User: How can a small binder grip a site where exposed aromatic rings lie among charged side chains and polar loops? The target is a DUF2726 domain-containing protein from Cyanobacteriota, and the binder is a 63-residue minibinder.

Target: MSYAYNSEEFDFNSENDFIPNFENGEIINELEMIVMEIVEMILGDRFRYCPQVPLGVICSHSVGWLPNEIWKFWVNSRVDIALMKRGFKASRNAKLVIECQSHYHDSLEAQVRDRKKAKLLEKVGVPLIYVRSVETDRRFYRFYTPDANRDIFYNIINQDGRTELETFLTAIVTL

Starting binder: QRITPSGPDAKVLRARAREVITRPSISGPVVEELGELLQAAAPDAEVTIEAVFAVLAEAREEL

Structure prediction before any mutation:
């Protein structure tokens, strides 16, 4: 029996039939990084954050029939931030999903995709919060529920505001 | 889109904005209240969250 394999298939030298252009990319964008820093500061003693988590992991589905559009959305979508409890014996499921939104989410097409994601997370009982920067005053970040019935504008340079944001987030996670 | 609040309602708006901008965070209902005050002071304008924060930024600079 031979264990030989052809390692030249993963040779990225320009002498092969192609010129590779791989670069080390960014896992998350700037808004996502800022939000993760805020969340780690406020909730990091109790929760671990997981960036870029597939929706199919958070919202599991056993073998069965799904309409093609639902199935394609479910397998191809992801969330920006998922929180799970710290602790070796703690449940490893998502306790909160946080979606960072830019002005690109104002299009009708993006709003439809956002509603689909929100409906699926609601179906499995995972709370969802949106976060959006305030463009006219970049010190402020709006944390809000999908229906916008609960929101808070957090000033990132004012440490006294951390307690109010913690109270807001903790109330939503325990729901 | 620039909103120029005018009249007596603008005075009420600025006073409230000065108080609010000193807070460590701002609740959604307070932003909505400021939006209503801004609408009263600029009846023809489209009042948005960004417009309210422009008013707050002006109030902060006056302190």
């Amino acid at each position: 029996m031979s264990y030989a394999y052809n390692s030249e298939e993963f040779d990225f030298n320009s002498e092969n039939d192609f010129i590779p252009n791989f670069e080390n990319g960014e896992i998350i964008n700037e808004l996502e990084m800022i939000v993760m820093e805020i969340v780690e500061m406020i909730l990091g003693d109790r929760f671990r954050y997981c960036p870029q988590v597939p929706l199919g992991v958070i919202c599991s589905h056993s073998v069965g029939w799904l309409p093609n559009e639902i199935w394609k959305f479910w397998v191809n979508s992801r969330v920006d931030i998922a929180l799970m409890k710290r602790g070796f014996k703690a449940s490893r499921n998502a306790k909160l999903v946080i979606e960072c939104q830019s002005h690109y989410h104002d299009s009708l097409e993006a709003q439809v995709r956002d509603r689909k994601k929100a409906k699926l997370l609601e179906k499995v009982g995972v709370p969802l919060i949106y976060v959006r920067s305030v463009e006219t005053d970049r010190r402020f970040y709006r944390f809000y529920t999908p229906d916008a019935n609960r929101d808070i504008f957090y000033n990132i340079i004012n440490q006294d505001g951390r307690t109010e944001l913690e109270t807001f987030l903790t109330a939503i996670v325990t729901l | 889109q620039r909103i120029t609040p005018s009249g007596p309602d603008a005075k009420v708006l600025r006073a409230r904005a000065r108080e609010v901008i000193t807070r460590p965070s701002i609740s959604g209902p307070v932003v909505e209240e400021l939006g209503e005050l801004l609408q009263a002071a600029a009846p023809d304008a489209e009042v948005t969250i960004e417009a309210v924060f422009a008013v707050l930024a002006e109030a902060r600079e006056e302190l």

Advisor: It has to cover nonpolar surface while finding partners for any polar groups it buries. All structures and outcomes here come from computation rather than measurement. Residues numbered above 130 are the target's and the rest are the binder's. Each variant is compared with the parent, the best design so far.

User: What does V31Q do?

Advisor: It ranks far lower. V31, in helix 2, rests against the target's F153, and with glutamine there is no reliable binding pose. A polar amide probably suits that ring poorly.

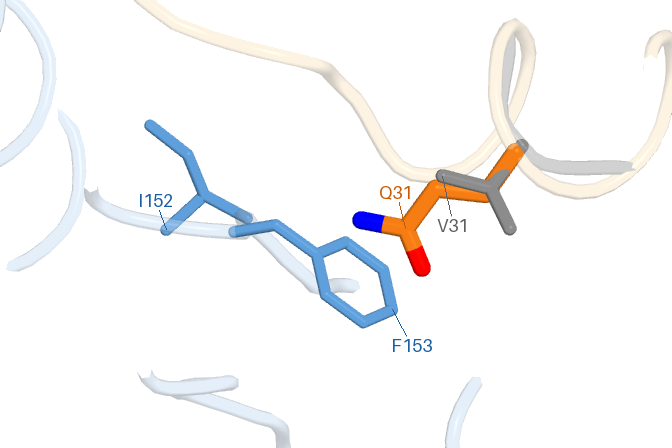
V31Q overlaid on the parent's pose near I152 and F153, with the old side chain gray, the new one orange and target residues blue. Here and below, any dashes link polar atoms that lie close in one sampled model; the discussion ignores those that don't recur across predictions.

User: And P24Y?

Advisor: The calculation strongly disfavors it. The loop proline lies against the target's D160 and G161, whereas the variant's placement is uncertain. Proline's compact, rigid ring may shape the loop to fit.

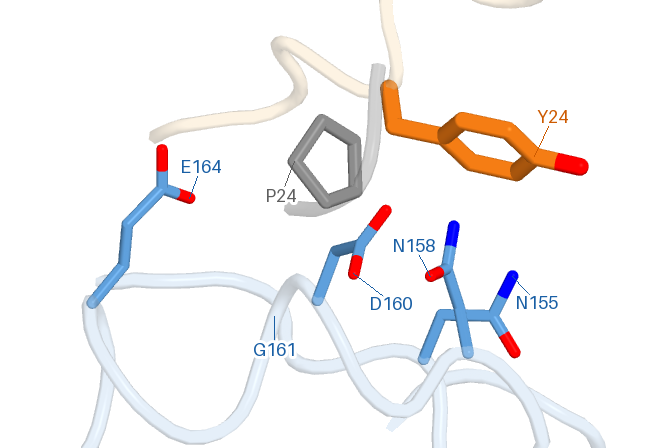
P24Y overlaid on the parent's pose near N158, D160 and G161.

User: What about P24K+V31T?

Advisor: It comes out far behind, without a dependable pose. Lysine loses proline's rigidity, and threonine brings a hydroxyl toward the target's F153. Either could be responsible.

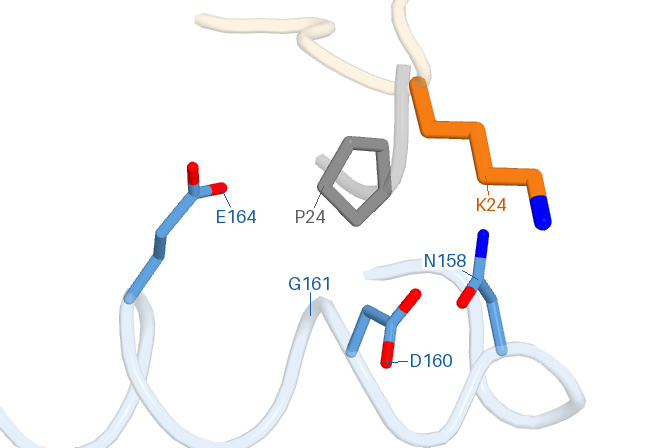
P24K overlaid on the parent's pose near D160, G161 and E164.

User: How does I21M+I26V+A54R fare?

Advisor: It ranks much lower and cannot be placed reliably. Both isoleucines cover the target's F140 in the parent, while A54 grazes T136. Disturbed packing or a crowded arginine could explain it.

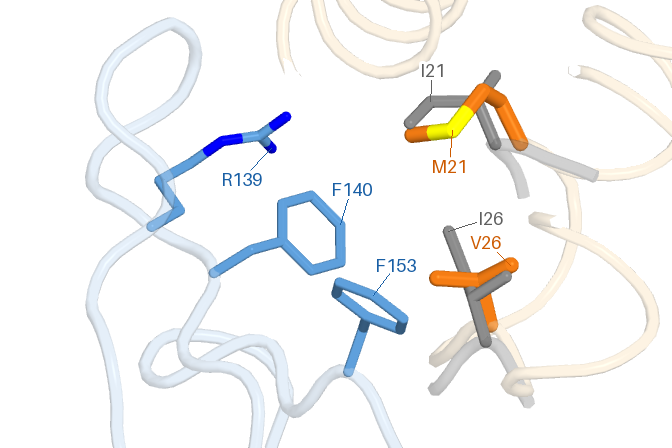
I21M+I26V overlaid on the parent's pose near R139, F140 and F153.

User: Suppose the swap is I49E.

Advisor: That is heavily disfavored, leaving the pose uncertain. I49, in helix 3, contacts the target's R142 and F153. Glutamate could in principle pair with the arginine, but burying charge beside the ring likely costs more.

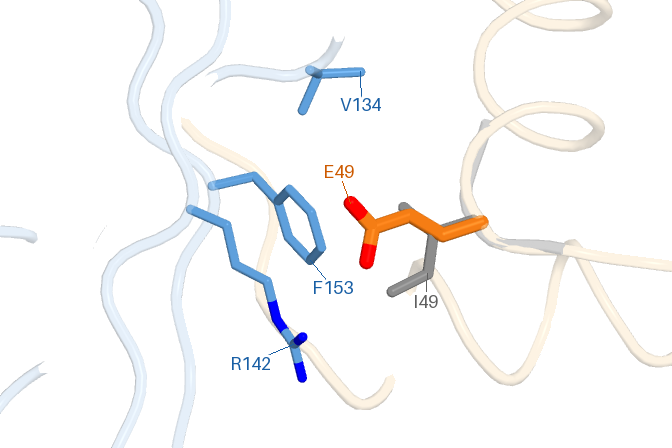
I49E near V134, R142 and F153.

User: And P29D+E50K+F53Y?

Advisor: It ranks lower, with no trustworthy pose. In the parent, P29 has no lasting contact, E50 hydrogen-bonds to the target's E135 and T136, and F53 nestles among V134, F140 and F153. Reversing the charge or burying a hydroxyl might each hurt.

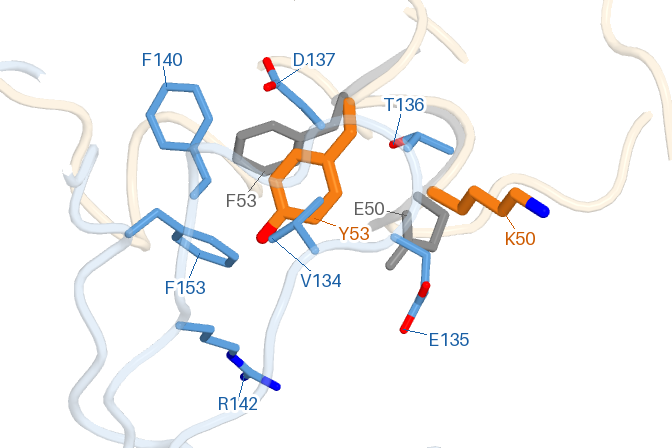
E50K+F53Y overlaid on the parent's pose near V134, T136, F140 and F153.

User: What happens with R23A+I26V?

Advisor: The variant comes out behind, its placement unresolved. R23 only brushes the target's N158, while I26 covers F140 and pairs its backbone with F153. Shortening I26 may loosen that fit, though valine is never tested alone.

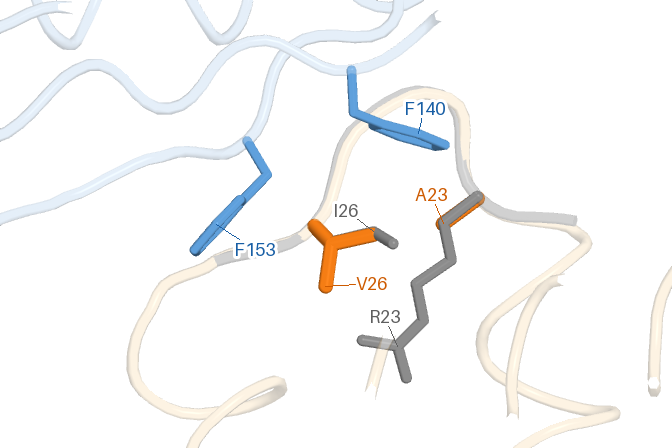
R23A+I26V with F140 and F153.

User: How about S25D+V31A?

Advisor: It falls far behind and has no clear pose. S25, in the binder's strand, hydrogen-bonds to the target's E164, which aspartate would probably repel. Alanine would also cover less of F153.

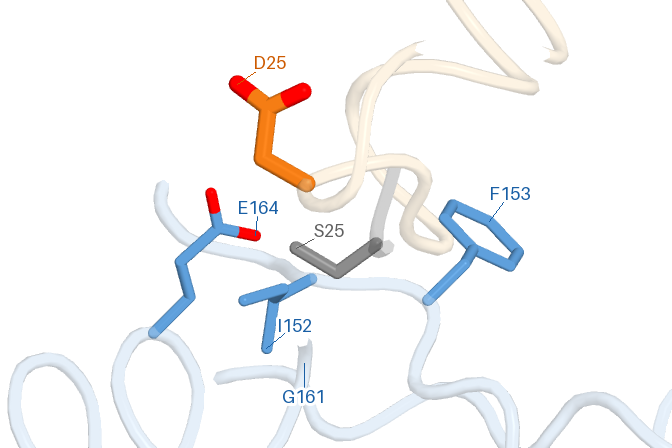
S25D overlaid on the parent's pose near I152 and E164.

User: What does I21T+E36R give?

Advisor: It ranks far higher and becomes the parent. Position 21, in helix 1, trades contact with the target's F140 for hydrogen bonds to R139, while position 36 stays off the interface. P24 gains a backbone bond to N155 and touches N158, F53 reaches D137, and I49 leaves R142. Threonine's hydroxyl plausibly suits this polar edge, but neither swap can take sole credit.

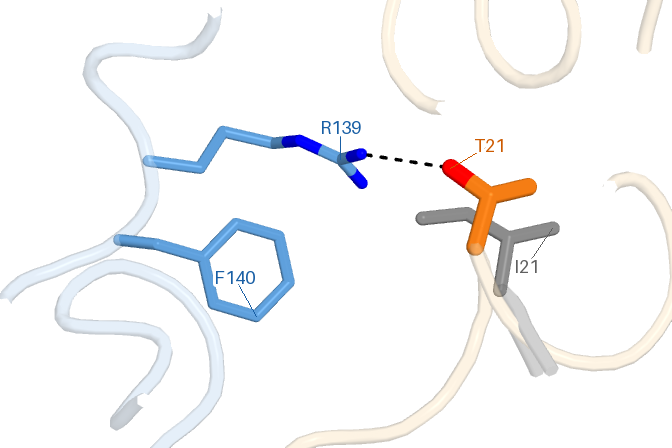
I21T near R139 and F140.

User: And A54H?

Advisor: The calculation disfavors it sharply. A54 now fits against the target's T136 and hydrogen-bonds to it through the backbone. Histidine keeps only a glancing contact, suggesting that its bulk prevents a close approach.

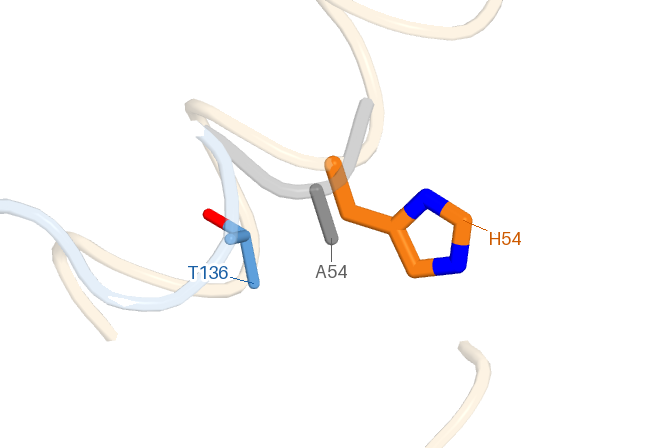
A54H beside T136.

User: What about T21A+S25T?

Advisor: It ranks lower. A21 loses the bonds to the target's R139, while T25 keeps its bond to E164 and adds contact with Y154 and G161. R60 gains a salt bridge to D137, but F53 leaves D137 and A54 leaves T136. The losses apparently outweigh the gains.

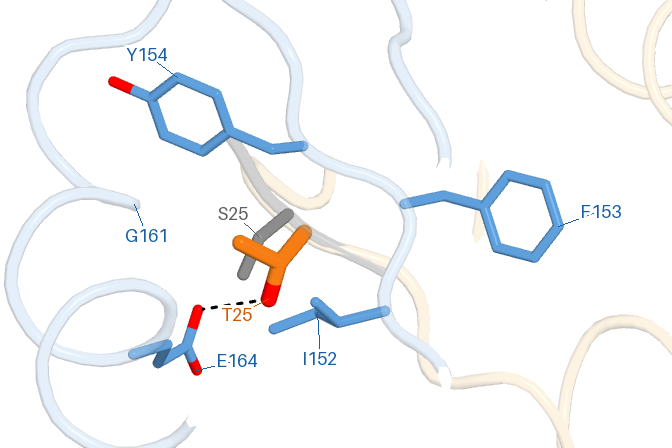
S25T near I152, Y154, G161 and E164.

User: Does A45G matter?

Advisor: It comes out about level, so the parent stays. Neither alanine nor glycine holds a contact with the target from this loop.

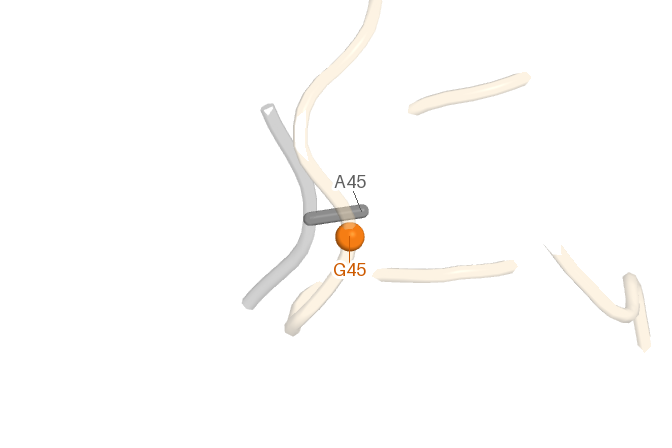
A45G, with no target residue close enough to draw.

User: And P24A+F53Y+A54R?

Advisor: That ranks much lower, with no reliable pose. It removes the proline beside the target's D160, adds a hydroxyl near F140 and puts bulk beside T136. All three are plausible causes.

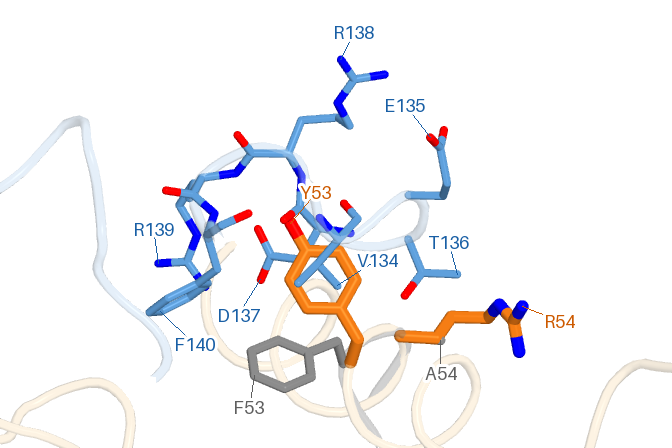
F53Y+A54R overlaid on the parent's pose near V134, T136, D137 and F140.

User: How does L13F+G28L+V30E do?

Advisor: The calculation favors it, making it the new parent. L28, in helix 2, keeps glycine's backbone pairing with the target's D151 and adds packing against D151 and F153. Positions 13 and 30 stay off the interface. P24 exchanges N158 for E164, S25 reaches Y154, and T21 loses its bonds to R139. Covering more of F153 may help, although leucine's effect is not isolated.

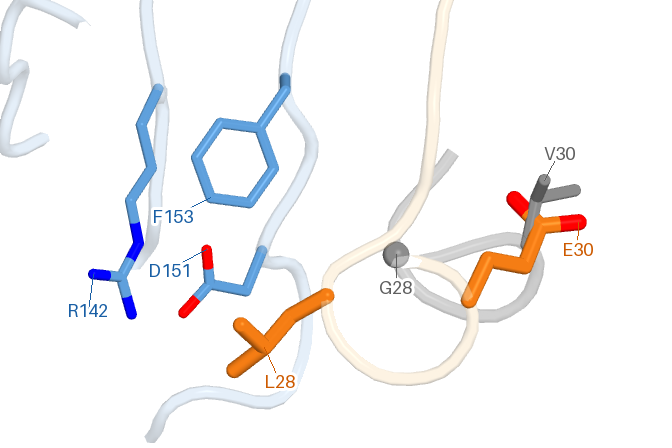
G28L+V30E with R142, D151 and F153.

User: What about S27F?

Advisor: It comes out far behind in the prediction. The strand serine lightly touches the target's D151, I152 and F153. Phenylalanine settles against I152, and P24 gains contact with G161, so the contacts do not explain the drop.

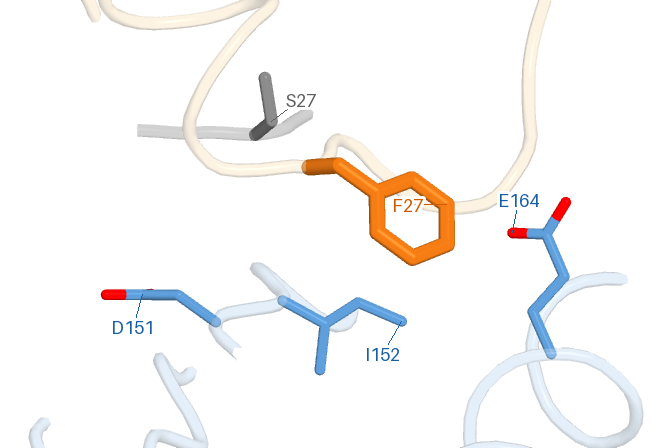
S27F near D151, I152 and E164.

User: And I26T+L28R+E50V?

Advisor: It is strongly disfavored. T26 keeps the backbone pairing but loses the target's F140. R28 forms a salt bridge with D151, yet leaves F153 and sits near positively charged R142. V50 retains packing and a backbone bond with T136 but loses glutamate's side-chain hydrogen bonds. Any of these could contribute.

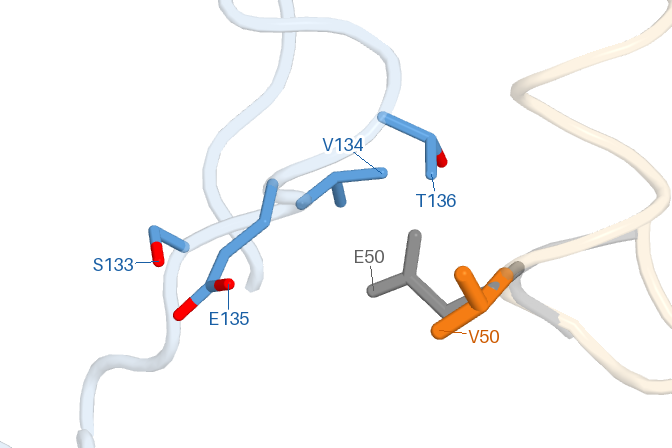
E50V near V134, E135 and T136.

User: What does V55F do?

Advisor: It ranks higher and is carried forward. Position 55 holds no target contact before or after, yet T21 recovers its bonds to the target's R139, and A57 gains a backbone bond to D137. The effect may be indirect, through how helix 3 sits in the binder.

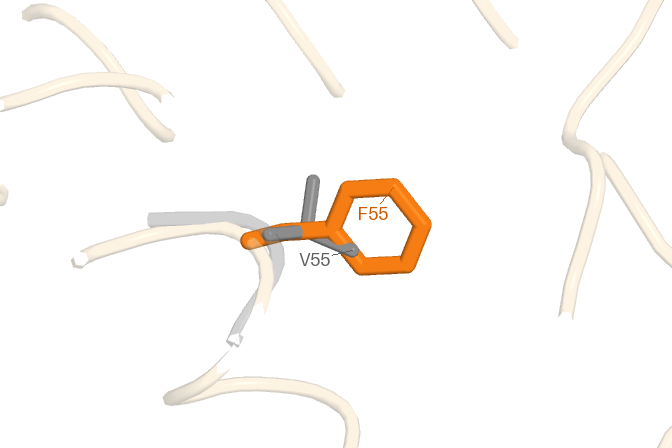
V55F, with no target residue close enough to draw.

User: How about A57L?

Advisor: The ranking is essentially unchanged, and alanine stays. Leucine still touches the target's D137 but loses the backbone bond, suggesting that bond is dispensable.

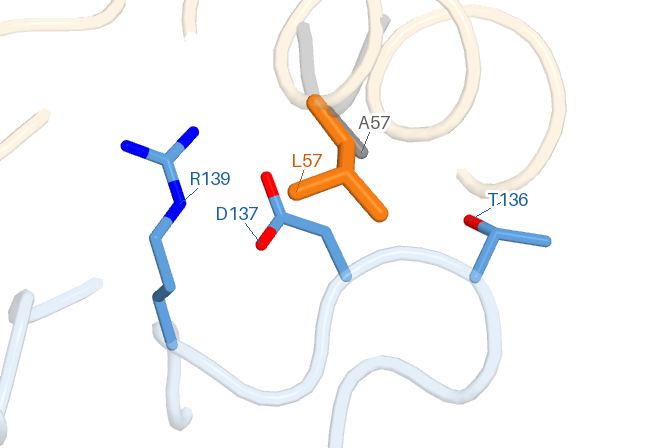
A57L near T136, D137 and R139.

User: And A57T?

Advisor: It roughly ties with the parent and is not kept. Threonine replaces alanine's contacts with hydrogen bonds to the target's D137 and the backbone of T136. These may merely substitute for bonds to water.

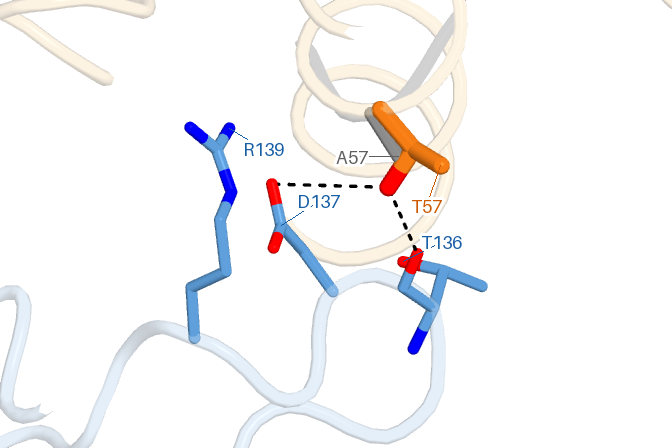
A57T near T136, D137 and R139.

User: Which design is best overall?

Advisor: The one carrying L13F+I21T+G28L+V30E+E36R+V55F. It ranks far above the start, and its predicted interface is confident.

Final binder: QRITPSGPDAKVFRARAREVTTRPSISLPEVEELGRLLQAAAPDAEVTIEAVFAFLAEAREEL

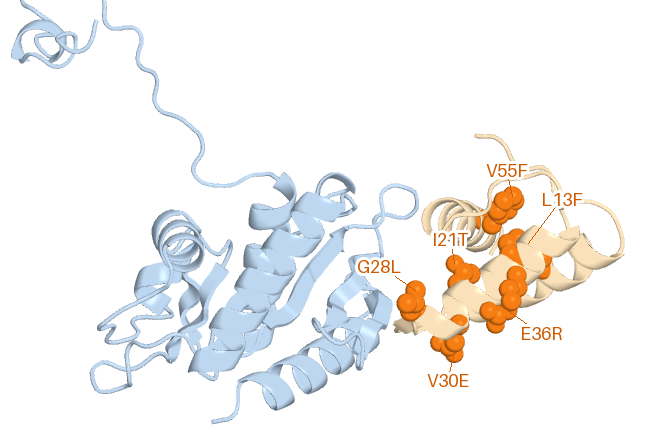
The final complex, with the target pale blue, the binder pale orange and changed side chains as orange spheres.

User: What does this target want from a binder?

Advisor: The predictions favor nonpolar cover for the target's F140 and F153, supplied by binder I26, L28, V31, I49 and F53, with backbone pairing from positions 24, 26 and 28. Around that core, the best design uses rigid P24 against the target's D160, small hydroxyl side chains at 21 and 25 for R139 and E164, and E50 to hydrogen-bond with the E135 and T136 loop.

They disfavor glutamine at 31, glutamate at 49, and bulky rings at 24, 27 and 54, where compact side chains rank higher. Position 45 tolerates glycine, and 57 accepts leucine or threonine. Preferences drawn from combined swaps are less certain, but overall the predictions favor keeping polar groups at the rim and out of the aromatic core.